The target was a histidine kinase from Pseudomonadota.

Target sequence: MNVFYLFFGDFIARKVRANVEQTRIQACFDYDSIHVCIYYLVENAAKYTRSNSDFSVSVSQSPDGLVDIRFVMESLAVKPEEQDLIFEEGFSGSNAIDAKLNGAGLGLYLARSMARINYGNLNVLAGPPFRYSQYARNTFVLTLPGK

Starting nanobody, numbered sequentially: QVQLVESGGGLVQAGGSLRLSCAASGRTSSILRMGWFRQAQGKEREFVATILFSGDITYYTNSVKGRFTISRDDATNTVYLQMNSLKPEDTAIYYCAAVALDSPSGGGGGKAYAYWGQGTQVTVSS

Here is the predicted structure of the unmutated complex.
Amino acid sequence: MNVFYLFFGDFIARKVRANVEQTRIQACFDYDSIHVCIYYLVENAAKYTRSNSDFSVSVSQSPDGLVDIRFVMESLAVKPEEQDLIFEEGFSGSNAIDAKLNGAGLGLYLARSMARINYGNLNVLAGPPFRYSQYARNTFVLTLPGK
Amino acid sequence: QVQLVESGGGLVQAGGSLRLSCAASGRTSSILRMGWFRQAQGKEREFVATILFSGDITYYTNSVKGRFTISRDDATNTVYLQMNSLKPEDTAIYYCAAVALDSPSGGGGGKAYAYWGQGTQVTVSS
């Protein structure tokens, strides 16, 4: 989890509490490419996470042997129709554009690409916006083969 | 939120083939992967095969590699299990199951495969 330490200052400045589950669950992946995947995912979180909120990372393994790594955050809402589109090259979510927080639209595309070359995937469950807010509970799921 | 319906089970002689189908309905956009489990009489349910919906990457338990093929029809969210070179030890109730994005986060009491079909019997006679 050394990628988290790169963004630690941003989380403190926004009063974001990070909770990373300790686990002995092992997955099969190339370290360098998954490091890139997590780098861009956490960069996205540092950019869009609601101040004074929780960011949590949990790990589980299914009976099929696959490992799911869940990143749960309160972040800028993602419209349901955009859930898969935010991983496309060059795409920025409409709420990110409206808040003028969008970049070149490459971070999540690269993150999902790195997951896929490791025989896994990266997905998001966009929660409904909180009452009178541009924020929602969003869950990113990184799936990798287990050992 | 997701309903799974299996079909295609039956009786077949050893060495034969059978194709199982599983149609998903409801909030199918939330599905991460679908797969097959089986339970022989007096045994625990065991994993058979799964397919990731994005990228169509497949995984198999060792006893079926080379004989079974899992595949997906993108247009209909239907998953197939082609079972070739069937053996009597393949006799079981076969269950379709799905992992979805809306499974409880944090891994509390929730199981990853949250959606299950009712099962279809496959019987392989010697």

All structures and effects on binding were computed, and none was tested by experiment.

In the model, the nanobody changes p.Arg33His and p.Leu101Phe appeared to compromise binding severely relative to the starting template. In CDR1, Arg33 had formed salt bridges with target Asp64 and Asp68, hydrogen-bonded to Ser62 and rested against Leu66. In CDR3, Leu101 had lain on target Val124, Leu125 and Val141. The variant could not be placed reliably, but histidine, shorter and mostly neutral, was probably a poor partner for the aspartates, and phenylalanine may have crowded the hydrophobic patch.

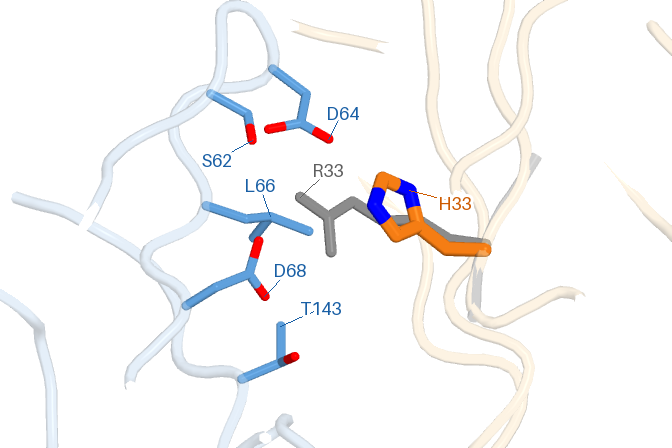
The p.Arg33His change is overlaid on the template pose near target Ser62, Asp64 and Asp68, with the old side chain gray, the new one orange and target residues blue. In every panel, a dashed line is a polar contact in that particular model; some don't hold up in repeat predictions, and the text doesn't count them.

The binder bearing p.Leu32Phe and p.Ser54Ile was predicted to hold the target less well than the template. Leu32 in CDR1 had touched target Asn123 and Val141, while Ser54 in CDR2 had hydrogen-bonded to target Arg116 and Asn121. No dependable pose emerged, so either the bulk of the new ring or the loss of the serine hydroxyl could have been responsible.

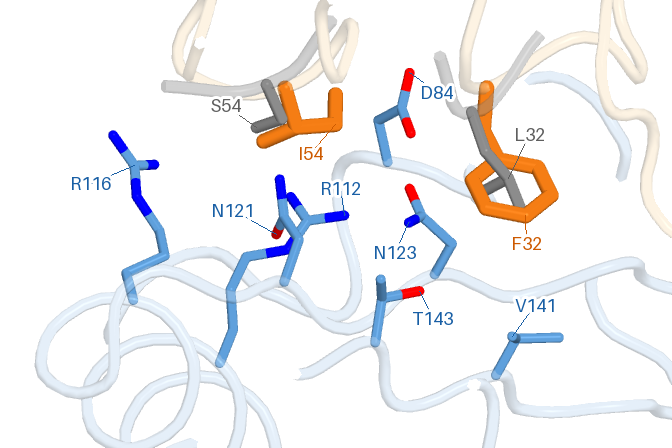
The p.Leu32Phe and p.Ser54Ile changes are shown with target Arg116, Asn121, Asn123 and Val141.

When p.Arg33Ile and p.Ser54Ile were modeled, the complex was greatly destabilized. Its geometry was uncertain, but an isoleucine side chain could supply neither the salt bridges of Arg33 nor the hydrogen bonds of Ser54. The loss exceeded that of the previous variant, which shared Ile54, suggesting a particular cost to removing the arginine.

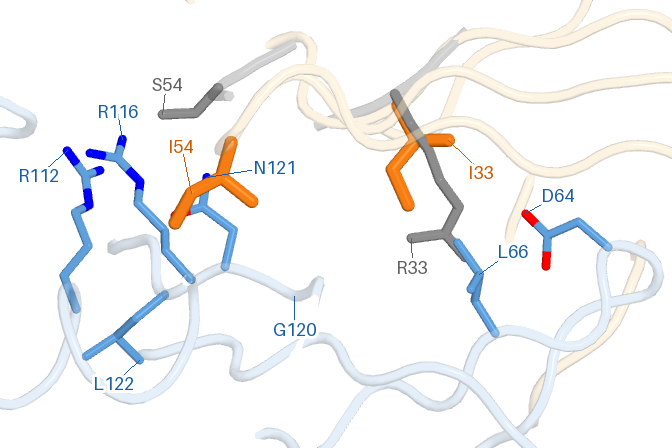
The p.Arg33Ile and p.Ser54Ile changes are laid onto the template pose beside target Asp64, Leu66, Arg116 and Asn121.

In predicted binding, the variant with p.Arg33His and p.Tyr59Ser was badly impaired. Tyr59 in CDR2 had leaned on target Leu66 and hydrogen-bonded to the backbone of target Tyr119, and serine was probably too short to do both. Without a credible pose, its effect could not be separated from that of losing Arg33.

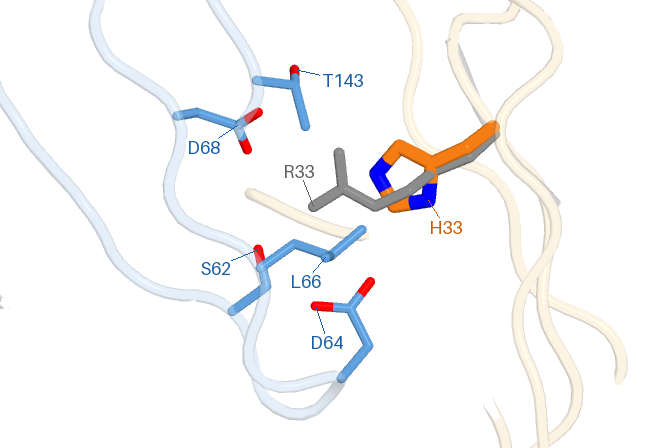
The p.Arg33His change is superimposed on the template pose near target Asp64, Leu66 and Asp68.

For the p.Arg33Ser and p.Tyr113Lys variant, computed affinity declined steeply. Tyr113 in CDR3 had lain against target Ser62 and Asp64 and hydrogen-bonded to the latter. Both changes therefore removed partners of the same aspartate, which may explain why the model found no convincing arrangement.

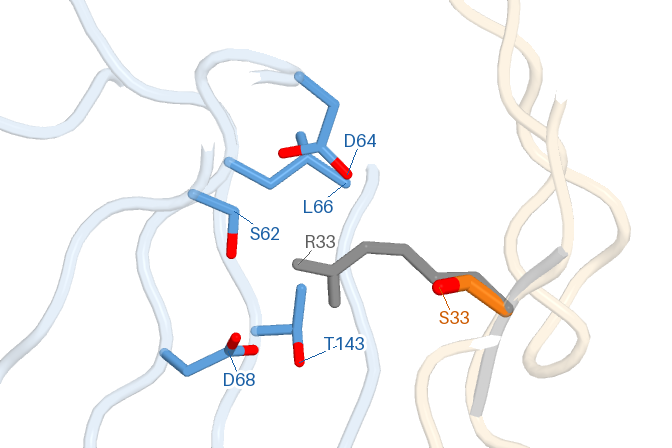
The p.Arg33Ser change is set on the template pose beside target Ser62, Asp64 and Asp68.

According to the calculations, p.Leu32Lys with p.Arg33Tyr appeared to weaken binding greatly. The pair put a charge where leucine had met target Val141, and a neutral ring where arginine had met the aspartates. The pose was unresolved, but a positive charge on the neighboring residue seemed no substitute for Arg33.

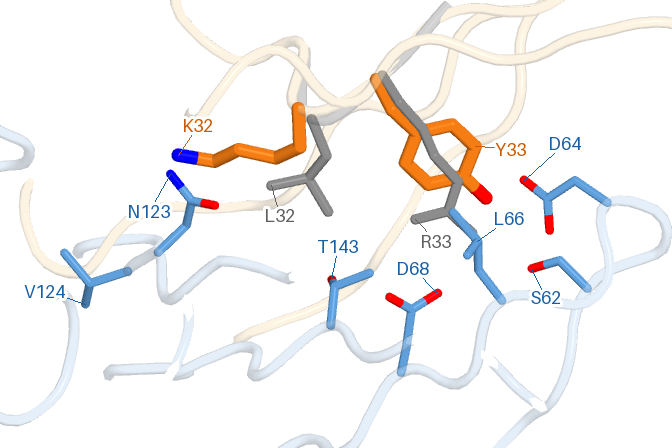
The p.Leu32Lys and p.Arg33Tyr changes are overlaid on the template pose near target Asp64, Asp68 and Asn123.

The binder carrying p.Arg33Lys and p.Tyr113Lys was predicted to stick far less well than the template, and it could not be positioned with confidence. Lysine preserved the charge at position 33 but lacked the flat guanidinium group with which arginine can engage several acceptors at once. Charge alone thus seemed insufficient, although the simultaneous loss of Tyr113 clouded that inference.

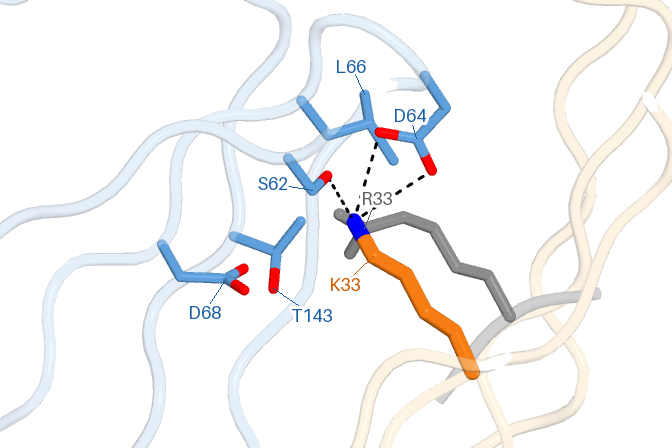
The p.Arg33Lys change is shown with target Ser62, Asp64, Leu66 and Asp68.

When p.Ser54Asn and p.Tyr113Lys were modeled, the complex was stabilized, and this variant became the template. Asn54 made a backbone hydrogen bond to target Asn121 and also bonded to Asn123, plausibly helped by the reach of its amide. Lys113 had no lasting target contact.

The pose also shifted. Binder Phe37, Val99 and Leu101 gained contacts with target Asp64, Ser62 and Thr139, respectively, while binder Leu32, Thr50 and Leu101 parted from target Asn123, Asp64 and Val141. Neither change could be credited alone, but the tolerance of Lys113 here pointed to the loss of Arg33 as the main liability in the earlier Lys113 variants.

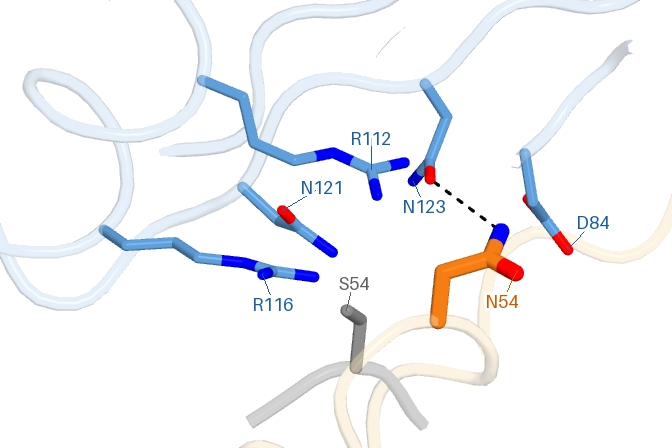
The p.Ser54Asn change is shown with target Asp84, Arg116, Asn121 and Asn123.

In terms of modeled binding, the p.Phe53Trp and p.Ala114Thr variant was improved, and both changes were carried forward. Phe53 in CDR2 had lacked a steady partner, whereas Trp53 took over the backbone hydrogen bond to target Asn121 from binder Asn54. Thr114 in CDR3 rested on target Pro63, as alanine had. These contacts did not clearly explain the gain.

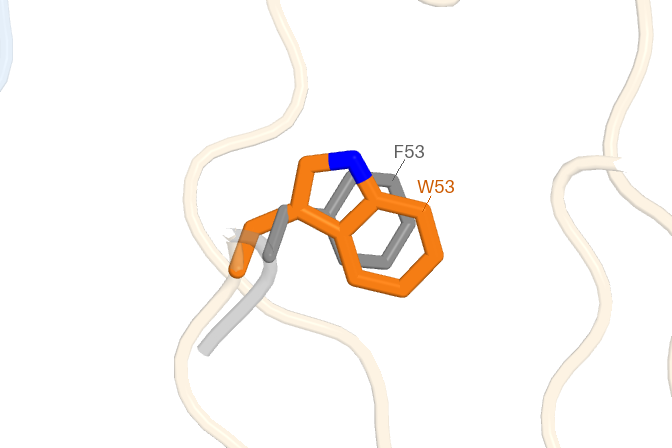
The p.Phe53Trp change is shown with no target residue near enough to be drawn.

For the p.Arg33Glu and p.Gly110Phe variant, predicted affinity fell sharply, and no trustworthy pose was obtained. Glutamate presumably suffered repulsion from target Asp64 and Asp68. Gly110 in CDR3 had made a backbone hydrogen bond to target Arg70, a close approach that a bulky side chain may have obstructed.

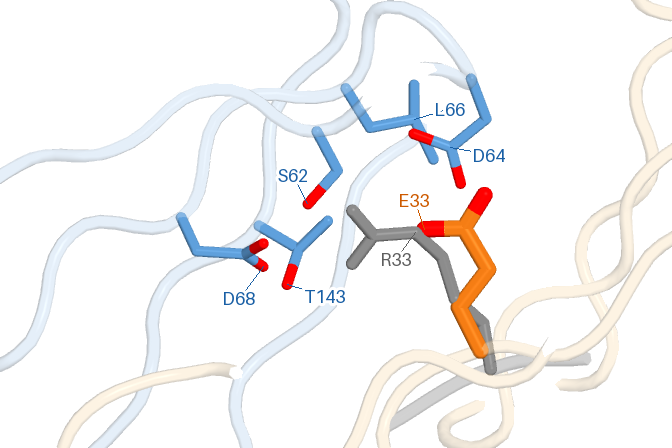
The p.Arg33Glu change is laid onto the template pose near target Ser62, Asp64 and Asp68.

By the model's estimate, p.Leu32Asn with p.Lys113Met appeared to compromise binding. Leu32 had sat against target Val141, but the polar Asn32 only grazed target Asp68, Asn123 and Thr143. The bond to target Asn121 reverted from binder Trp53 to Asn54, which lost its backbone bond to target Arg116, and binder Leu101 left target Thr139. Met113, like lysine, made no persistent contact, so position 32 was the likelier cause.

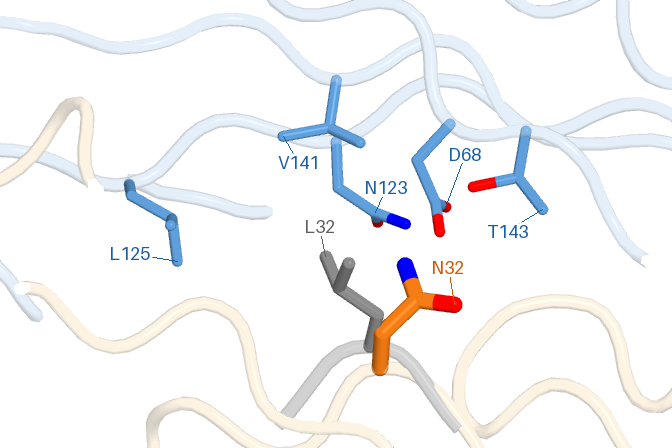
The p.Leu32Asn change is shown with target Asp68, Asn123, Val141 and Thr143.

The binder bearing p.Arg33Tyr and p.Gly108Leu was expected to hold the target far more weakly than the template. Tyrosine could not reproduce the salt bridges, and leucine may have distorted CDR3 where Gly108 had made a backbone hydrogen bond to target Thr139. The variant's placement was too uncertain to check either explanation.

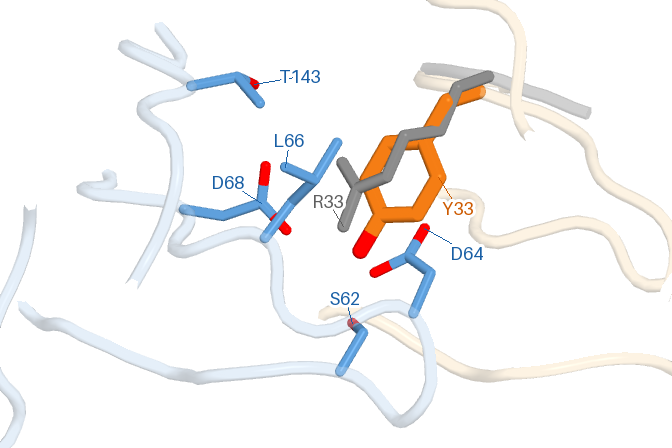
The p.Arg33Tyr change is superimposed on the template pose beside target Asp64, Leu66 and Asp68.

When p.Leu32Asn and p.Thr114Asp were modeled, the complex was destabilized. Asn32 merely brushed target Val141 and its neighbors, and binder Trp53 and Leu101 again lost their respective contacts with target Asn121 and Thr139. Asp114 still touched target Pro63. The recurring losses suggested that leucine at position 32 helped seat the other binding loops.

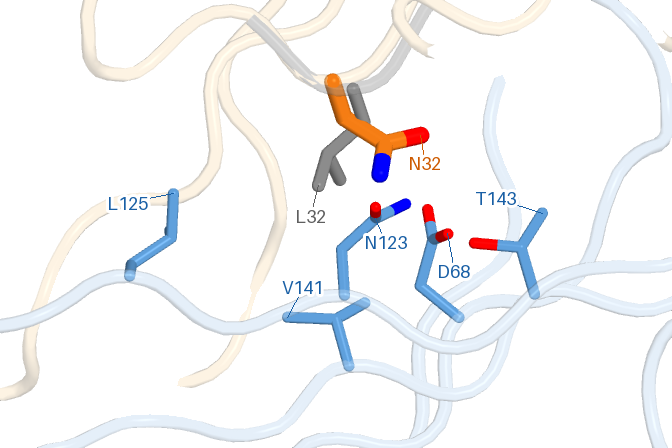
The p.Leu32Asn change appears among target Asn123, Leu125, Val141 and Thr143.

In computed binding, the p.Gly109Pro and p.Thr114Asp variant was impaired. Proline, which has no amide hydrogen, exchanged the backbone bond from Gly109 to target Thr139 for contact with target Val72. Asp114 stayed on target Pro63 and added a hydrogen bond to Ser62. The new contacts apparently did not offset the lost bond, the stiffer loop or the added negative charge near an acidic patch.

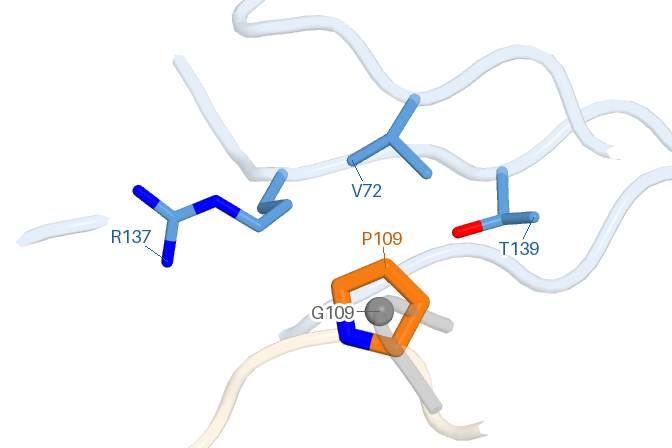
The p.Gly109Pro change is shown with target Val72, Arg137 and Thr139.

For the p.Trp53Arg and p.Ser105Asp variant, predicted affinity improved, and both changes were kept. Arg53 retained the backbone bond to target Asn121 and added a salt bridge with Asp84 on a target helix, while binder Ser29 gained a backbone hydrogen bond to the adjacent target Gln83. Position 105 in CDR3 had no stable contact before or after, making the new ion pair the more plausible source of the gain.

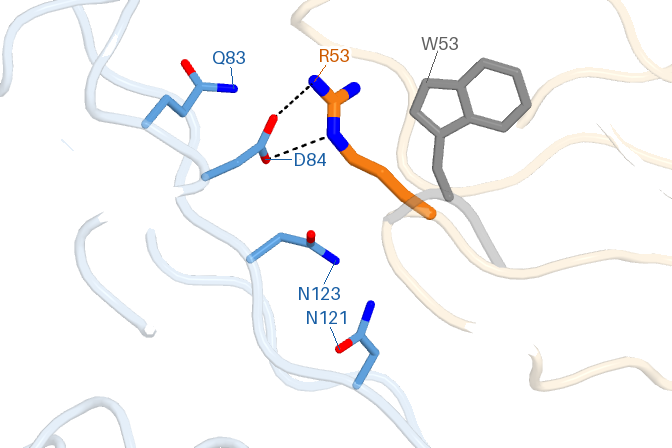
The p.Trp53Arg change is shown with target Gln83, Asp84, Asn121 and Asn123.

This variant was the best overall, with a confidently modeled interface and far better predicted binding than the starting nanobody. It differed from the start by p.Phe53Arg, p.Ser54Asn, p.Ser105Asp, p.Tyr113Lys and p.Ala114Thr.

Final sequence: QVQLVESGGGLVQAGGSLRLSCAASGRTSSILRMGWFRQAQGKEREFVATILRNGDITYYTNSVKGRFTISRDDATNTVYLQMNSLKPEDTAIYYCAAVALDSPDGGGGGKAKTYWGQGTQVTVSS

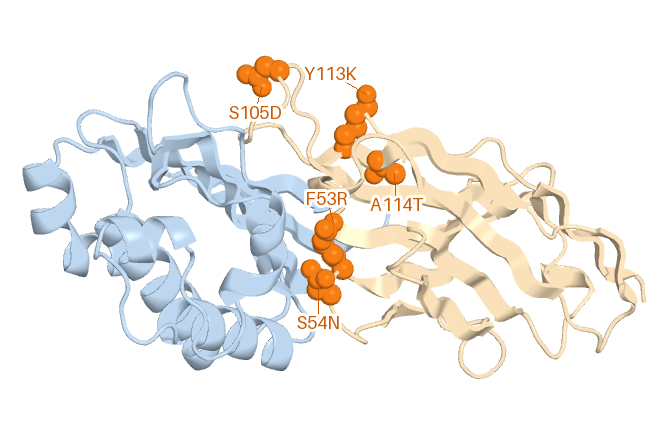
The whole final complex is shown with the target pale blue, the binder pale orange and the side chains that differ from the start as orange spheres.

Above all, the predictions favored arginine at binder position 33, paired with target Asp64 and Asp68. Every variant that replaced it, even with lysine, fared far worse, although each also carried another change. In CDR2, they favored a long cation at 53 and a polar amide at 54, both of which engaged target Asp84 in the final model while making backbone bonds to target Asn121 and Arg116, respectively.

Around these polar anchors, the preferred binder kept hydrophobic contacts: Leu32 on target Val141, Leu101 on target Leu125 and Val141, and Tyr59 on target Leu66, Tyr119 and Pro145. It also kept glycines 108 to 110, whose backbones bonded to target Arg137, Thr139 and Arg70, whereas position 113 needed no steady contact. With the caution due to paired changes, the predictions argued against polar or aromatic residues at 32, isoleucine at 54, aspartate at 114, and bulk or rigidity in the glycine stretch.